# A nanobody against a bacterial nucleotidyltransferase domain

How does a binder cover a surface where greasy and charged side chains sit side by side? The target, a bacterial nucleotidyltransferase domain-containing protein, offers a helix that mixes the two, with a strand and loops nearby. Burying nonpolar groups usually helps, but burying a charge without a partner is costly.

Target sequence: MESENKNLLKLKELVTGFLKDEKVTILVFGSRARKENLPFSDVDIGIMPHNGFSDIKLALLREKIEDSSIPYKVDIVNLAEVSQGFRKEVLKDAVIWKD

Starting nanobody (VHH): QVQLVESGGGLVQAGGSLRLSCAASGRTSSISSMGWFRQAPGKEREFVAVVSWSSGITDYAHSVKGRFTISRDNAKNTVYLQMNSLKPEDTAVYYCAVVLRERGLILYLYWGQGTQVTVSS

Here is the predicted structure of the unmutated complex.
């Protein structure tokens, strides 16, 4: 419980720090956003760019997370490149990390 | 998976030009973007330039804006970096990078082996 909260905060700080100069909304969706997750469940992170954005930065972020001590499997999704239906579903229950 | 082959590196005098190429082969139908990074001795790998595969939108590191131009040839799965007005601080190993979008959602980054660029004063 405490180590889980500490690790999630570590992830949040890494992600928001890596993207701090980008004009993006950062959110968590899926089971963690709905509070239906098990310990060590995947973390689903959605990125909504405000305008022009390179997905190479998201791929780099994924590598940085995998090289870190963070114990989660993390999926990073560019929400500008998904279907409108999927985006709508994600946004229903998302938890905002940066806006 | 995907294989990247860089070419065009070499030794050039300051103020000169080089053109790097990187051809992707293998699983290329899911390319989302391609770009260039560089790593000088004792320094971290840094972003240089990227182009979106579908839209052609480009982005550049501040240090190379106005001197370097990235371009793509989608038919050949190839990205180019035209490097003009080269300076000794541009000396580095230049790495091609490709982002694949797999299973409709997941972005994976693959690296080339690198090509040396040396700019002498």
């Amino acid at each position: 419980m405490e180590s889980e909260n500490k690790n999630l905060l570590k992830l949040k700080e890494l992600v928001t720090g890596f993207l701090k100069d980008e004009k993006v909304t950062i959110l968590v969706f899926g089971s963690r956003a709905r509070k239906e997750n098990l310990p060590f469940s995947d973390v689903d992170i959605g990125i909504m760019p405000h305008n022009g954005f390179s997905d190479i930065k998201l791929a780099l972020l994924r590598e940085k997370i995998e090289d870190s001590s963070i114990p989660y499997k993390v999926d990073i999704v560019n929400l500008a490149e998904v279907s409108q239906g999927f985006r709508k579903e994600v946004l229903k229950d998302a938890v905002i990390w940066k806006d | 998976q995907v294989q990247l082959v860089e070419s065009g590196g070499g030794l050039v005098q300051a103020g000169g030009s080089l053109r790097l190429s990187c051809a992707a082969s293998g699983r290329t139908s899911s390319i989302s973007s391609m770009g260039w990074f560089r790593q000088a001795p004792g320094k971290e790998r840094e972003f240089v330039a990227v182009v979106s595969w579908s839209s052609g939108i480009t982005d550049y590191a501040h240090s190379v804006k106005g001197r370097f131009t990235i371009s793509r040839d989608n038919a050949k799965n190839t990205v180019y970096l035209q490097m003009n007005s080269l300076k000794p601080e541009d000396t580095a190993v230049y790495y091609c990078a490709v982002v694949l979008r797999e299973r409709g959602l997941i972005l994976y980054l693959y690296w080339g082996q690198g090509t040396q660029v040396t700019v002498s004063s």

All structures here are models, and every verdict on binding is a prediction drawn from the modeled interface, not a measurement. Residues are numbered sequentially along each chain, without an antibody numbering scheme.

At the start, the binder's CDR1 serines S32 and S33 hydrogen-bond to target D55. Its framework residues F37 and W111 and CDR2 residue V50 rest on the helix, while CDR3 spans helix and strand. Each variant is built on, and compared with, the best design so far.

## CDR3 along the helix

Problem: Is predicted binding enhanced by the L109I variant?

Solution: Yes, it is enhanced, and L109I is kept. At this CDR3 position, both side chains pack on target I56, A59, L60 and E63. Binder R101 gains a salt bridge to target D55 and binder L107 reaches target A59, although binder R103 nears the like-charged target K73. Isoleucine branches closer to the backbone, which may seat the loop better.

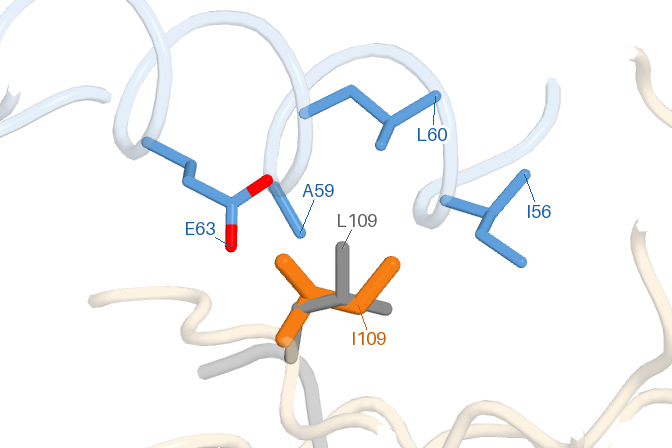
Binder mutation L109I beside target I56, A59, L60 and E63, with the old side chain gray, the new one orange and target residues blue. Dashes in these pictures mark polar contacts in a single prediction; the text follows the consensus of the predictions, so the two can differ.

Problem: Does the variant with L105F and L107R retain less predicted affinity than the best design so far?

Solution: Yes, far less, and no reliable pose emerges. In CDR3, L105 had packed on target F86, and L107 on target D55, L58 and A59. Arginine may put a charge on a partly nonpolar patch, or phenylalanine may crowd its site.

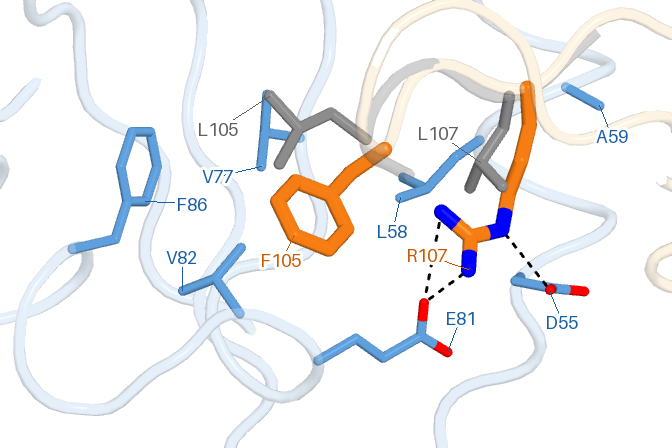
L107R and L105F with target D55, L58, A59, V77, E81, V82 and F86.

Problem: If the binder carried R101P, would its modeled binding get stronger?

Solution: No, it would weaken instead. CDR3 residue R101 forms salt bridges with target D55 and E81, whereas proline makes no lasting contact. Binder L107 also slips off target L58 and A59, though binder L105 gains target V82. In this design, arginine probably helps anchor the loop.

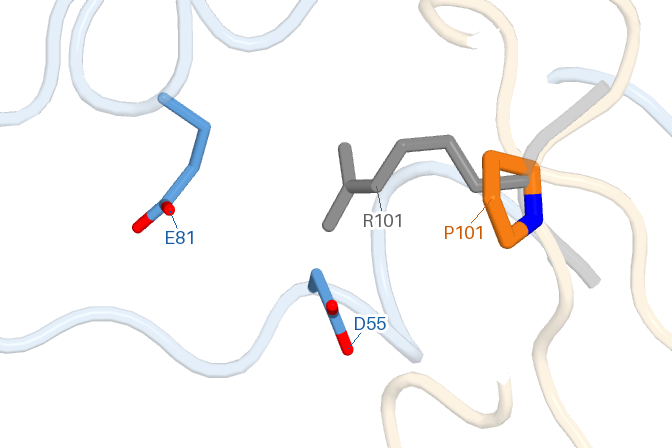
R101P with target D55 and E81.

Problem: State whether V50L, I106Y and I109K together are predicted to be favourable or unfavourable for binding.

Solution: Strongly unfavourable, with no trustworthy placement of the binder. Binder V50 had touched target I56, binder I106 target D75, and binder I109 the helix around target L60. Lysine against that largely nonpolar face is a plausible cause, but either larger neighbour could also clash.

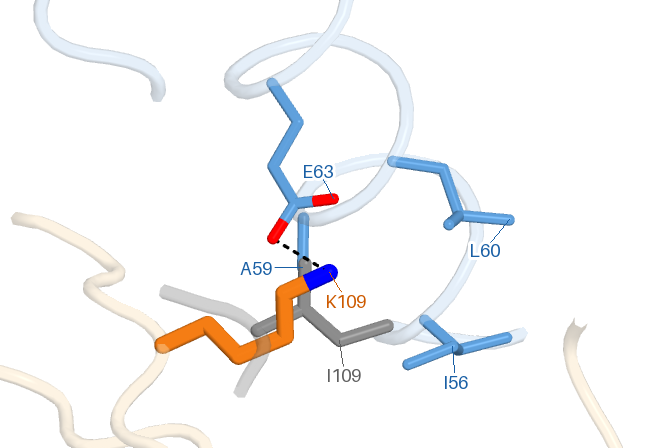
I109K with target I56, A59, L60 and E63.

## The helix face and its neighbouring loop

Problem: Is computed binding enhanced by R101K, L105N and Y108H together?

Solution: No, it is diminished. Binder K101 trades arginine's salt bridges for a hydrogen bond to the backbone of target E81, and N105 lies on target V82 instead of F86. In CDR3, H108 keeps tyrosine's packing on target R62 and adds a hydrogen bond. These polar contacts may not repay the lost charge pairing and nonpolar burial.

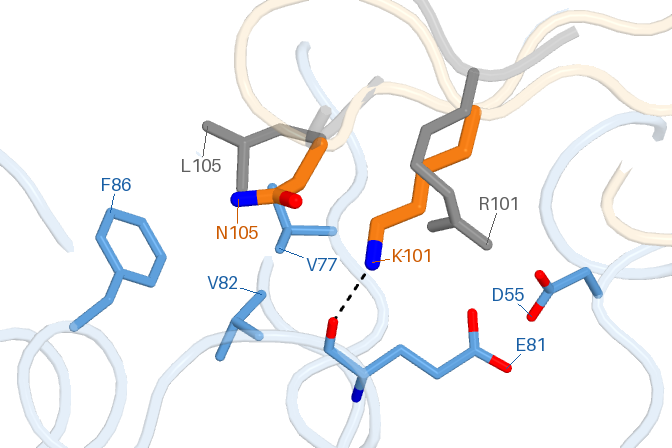
L105N and R101K with target D55, V77, E81, V82 and F86.

Problem: Is the variant with V50A, A97L and L107N expected to retain less affinity?

Solution: Yes, it retains less in the model. Leucine at the CDR3 base, position 97, packs on target I56, but binder A50 only grazes that residue and binder I109 loses it. Binder N107 merely brushes the site where leucine covered target D55, L58 and A59. Thinner nonpolar packing is the likely cost.

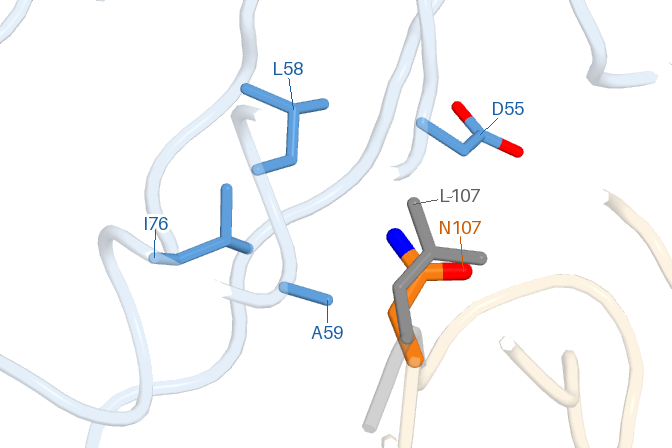
L107N with target D55, L58, A59 and I76.

Problem: With V99W and R101K, would predicted binding get stronger?

Solution: No, it would weaken sharply, and the pose becomes uncertain. CDR3 residue V99 had fitted against target I56 and A59, where tryptophan may be too large. An earlier variant with R101K still docked, which casts more suspicion on V99W without isolating it.

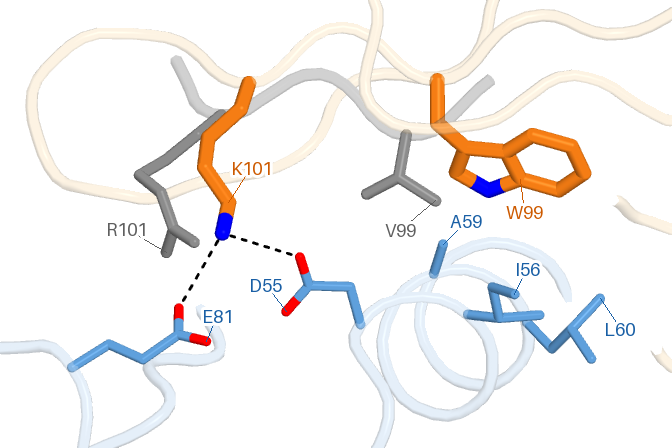
V99W and R101K with target D55, I56, A59, L60 and E81.

Problem: State whether the pair L105M and I109M is favourable or unfavourable for modeled binding.

Solution: Unfavourable. Binder M105 touches target V82 in place of F86, and M109 keeps target I56, A59 and L60 but loses E63. Methionine is nonpolar but flexible, so it may pay more to settle than a branched side chain.

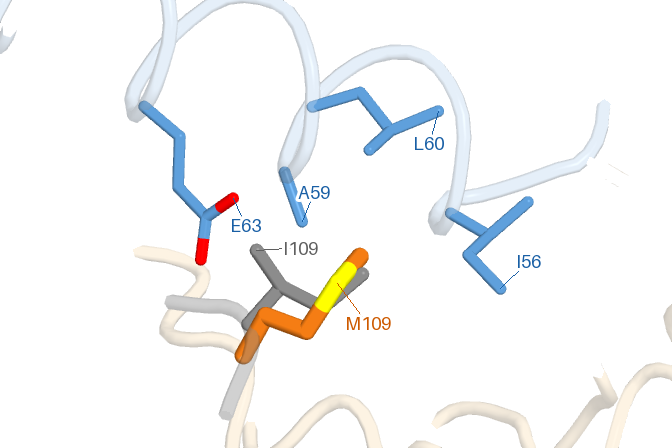
I109M with target I56, A59, L60 and E63.

Problem: Is predicted binding enhanced by R101Y with I109Y?

Solution: No, it is diminished. Binder Y101 replaces the salt bridges with hydrogen bonds to target D55 and N78. Binder Y109 leaves target I56, L60 and E63, packing on A59 and R62 and hydrogen-bonding to E66. Binder F47 and A97 move onto target I56, but the rearrangement apparently does not make up for the lost fit.

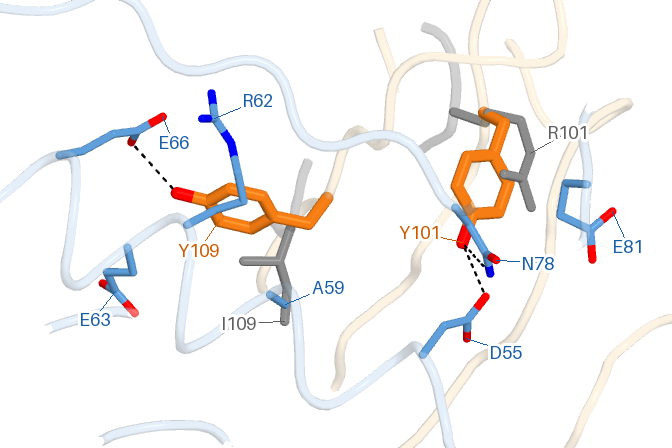
I109Y and R101Y with target D55, A59, R62, E63, E66, N78 and E81.

## Around target D55 and R62

Problem: Does the variant with binder mutations S30G, S55D and L107Y retain less computed affinity?

Solution: No, it holds more, and all three mutations carry forward. Binder positions 30 (CDR1) and 55 (CDR2) make no stable contact before or after. Y107 keeps leucine's packing on target D55, L58 and A59 and adds a hydrogen bond to target E81, while binder R101 loses its salt bridges. A ring with a polar tip plausibly suits this mixed patch, though tyrosine is not tested alone.

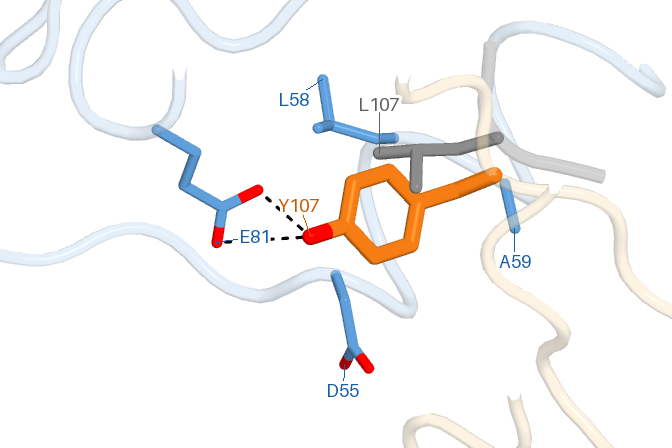
L107Y with target D55, L58, A59 and E81.

Problem: If the binder carried L105K, Y107K and Y108L, would its predicted binding get stronger?

Solution: No, it would weaken greatly, leaving no dependable pose. The replaced residues had covered target V82, the patch around target L58, and target R62, respectively. Removing both rings while adding positive charges probably strips CDR3 of much of its packing surface.

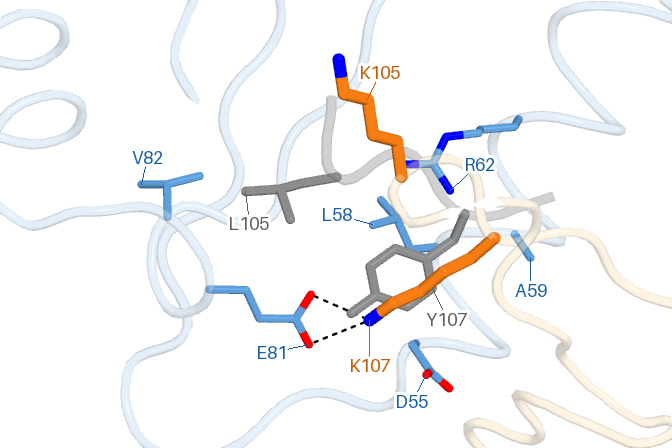
Y107K and L105K with target D55, L58, A59, R62, E81 and V82.

Problem: State whether S33T, L105M and Y108L together are expected to be favourable or unfavourable.

Solution: Unfavourable. Binder T33 preserves the hydrogen bond to target D55, and M105 shifts from target V82 to E81. Binder L108 still packs on target R62 but cannot hydrogen-bond as tyrosine does. Either CDR3 change could account for the decline.

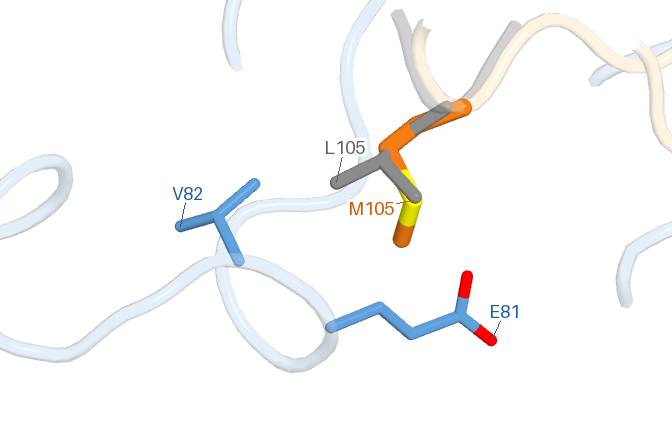
L105M with target E81 and V82.

Problem: Is modeled binding enhanced by S33V with Y108R?

Solution: No, it is diminished. Valine has no hydroxyl, so binder position 33 loses its hydrogen bond to target D55. Binder R108 gains a salt bridge to target E66 but lies against the positive target R62, and that repulsion may offset the gain.

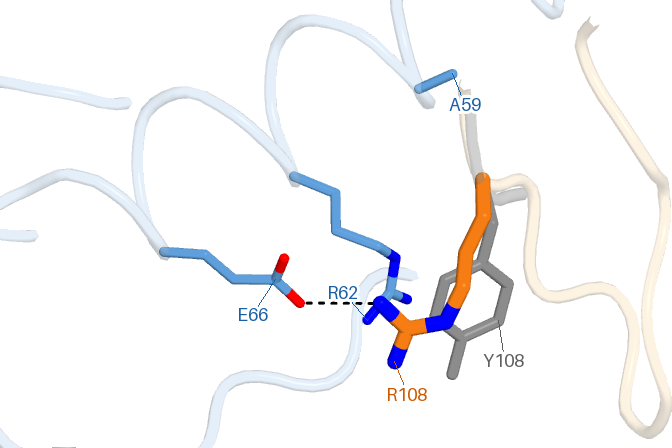
Y108R with target A59, R62 and E66.

## Between helix and strand

Problem: Does the variant with S32F, L105F and I106P retain less predicted affinity?

Solution: Yes, far less, and the model cannot place it with confidence. Binder S32 had hydrogen-bonded to target D55, while binder L105 and I106 packed on target V82 and R62. The lost hydroxyl, the added bulk or proline's backbone restriction could each be responsible.

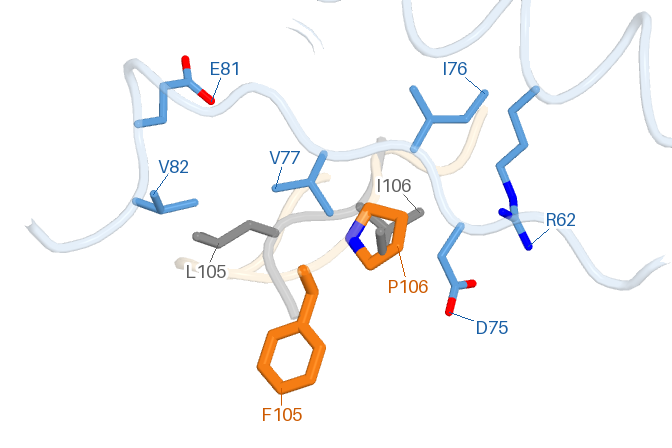
I106P and L105F, with the variant laid onto the earlier design's pose, beside target R62, D75, I76, V77, E81 and V82.

Problem: With R101K, Y107F and Y108K, would computed binding get stronger?

Solution: No, it would weaken greatly. Binder R101 was only skimming target E81, so lysine's lack of contact there changes little. Binder F107 loses target A59 and the hydrogen bond to E81, K108 hardly reaches target R62, and framework R45 loses a salt bridge to target E63. Giving up both tyrosines is the likeliest cost.

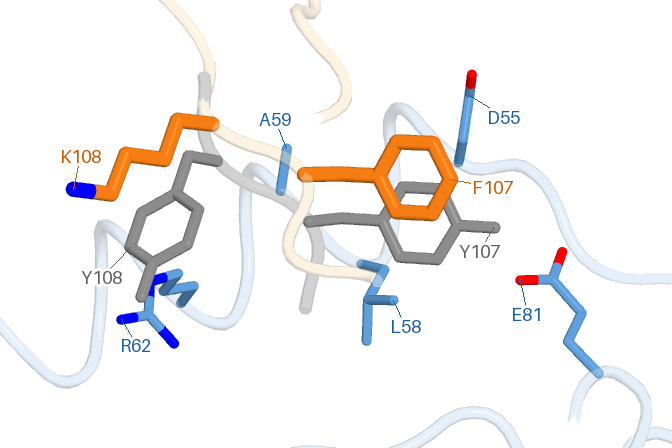
Y107F and Y108K with target D55, L58, A59, R62 and E81.

Problem: State whether R101P with I106R is favourable or unfavourable for predicted binding.

Solution: Favourable, and both mutations are kept. Where isoleucine packed on target R62, binder R106 makes a backbone hydrogen bond with it, forms a salt bridge with target D75 and packs on target V77. Binder L105 gains target R62, K73 and D75, though Y107 loses its bond to target E81 and V99 leaves target D55 and I56. Proline again makes no lasting contact, but arginine 101 has already lost its salt bridges, so replacing it probably costs less now.

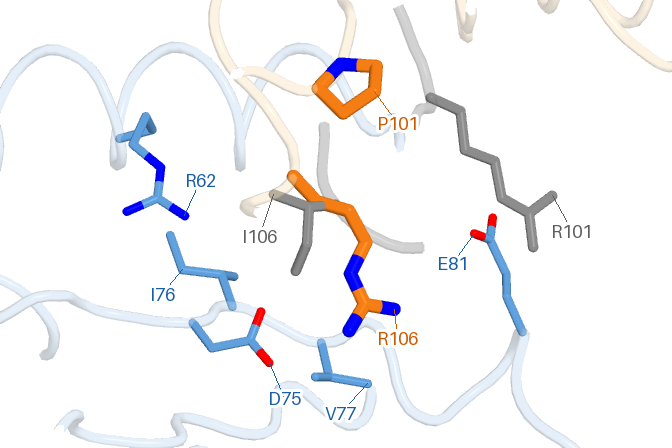
I106R and R101P with target R62, D75, I76, V77 and E81.

## The complex as a whole

The best design overall carries S30G, S55D, R101P, I106R, L107Y and L109I. It is predicted to bind far better than the start, with moderate confidence in the modeled interface.

Final sequence: QVQLVESGGGLVQAGGSLRLSCAASGRTSGISSMGWFRQAPGKEREFVAVVSWSDGITDYAHSVKGRFTISRDNAKNTVYLQMNSLKPEDTAVYYCAVVLPERGLRYYIYWGQGTQVTVSS

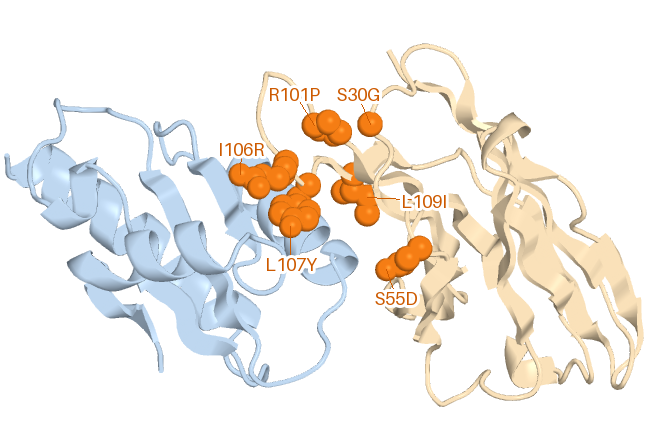
The whole final complex, with the target pale blue, the binder pale orange and side chains that differ from the start as orange spheres.

## What this target wants

On the helix face formed by target I56, A59 and L60, the predictions favor compact, branched side chains at binder V50, V99 and I109, flanked by framework F37 and W111. Around the charges, they favor small hydroxyls at binder 32 and 33 for target D55, tyrosine at 107 over target L58 and A59, and tyrosine at 108 beside target R62 and E66. Toward the strand, they favor leucine at 105 and an arginine at 106 that reaches target D75. Arginine at 101 seems valuable only while it forms salt bridges.

The predictions disfavor positive charges at binder 107, 108 and 109, bulky rings at 32, 99 and 105, and giving up the tyrosines. These warnings come from combined mutations, so each is an inference about a shared result.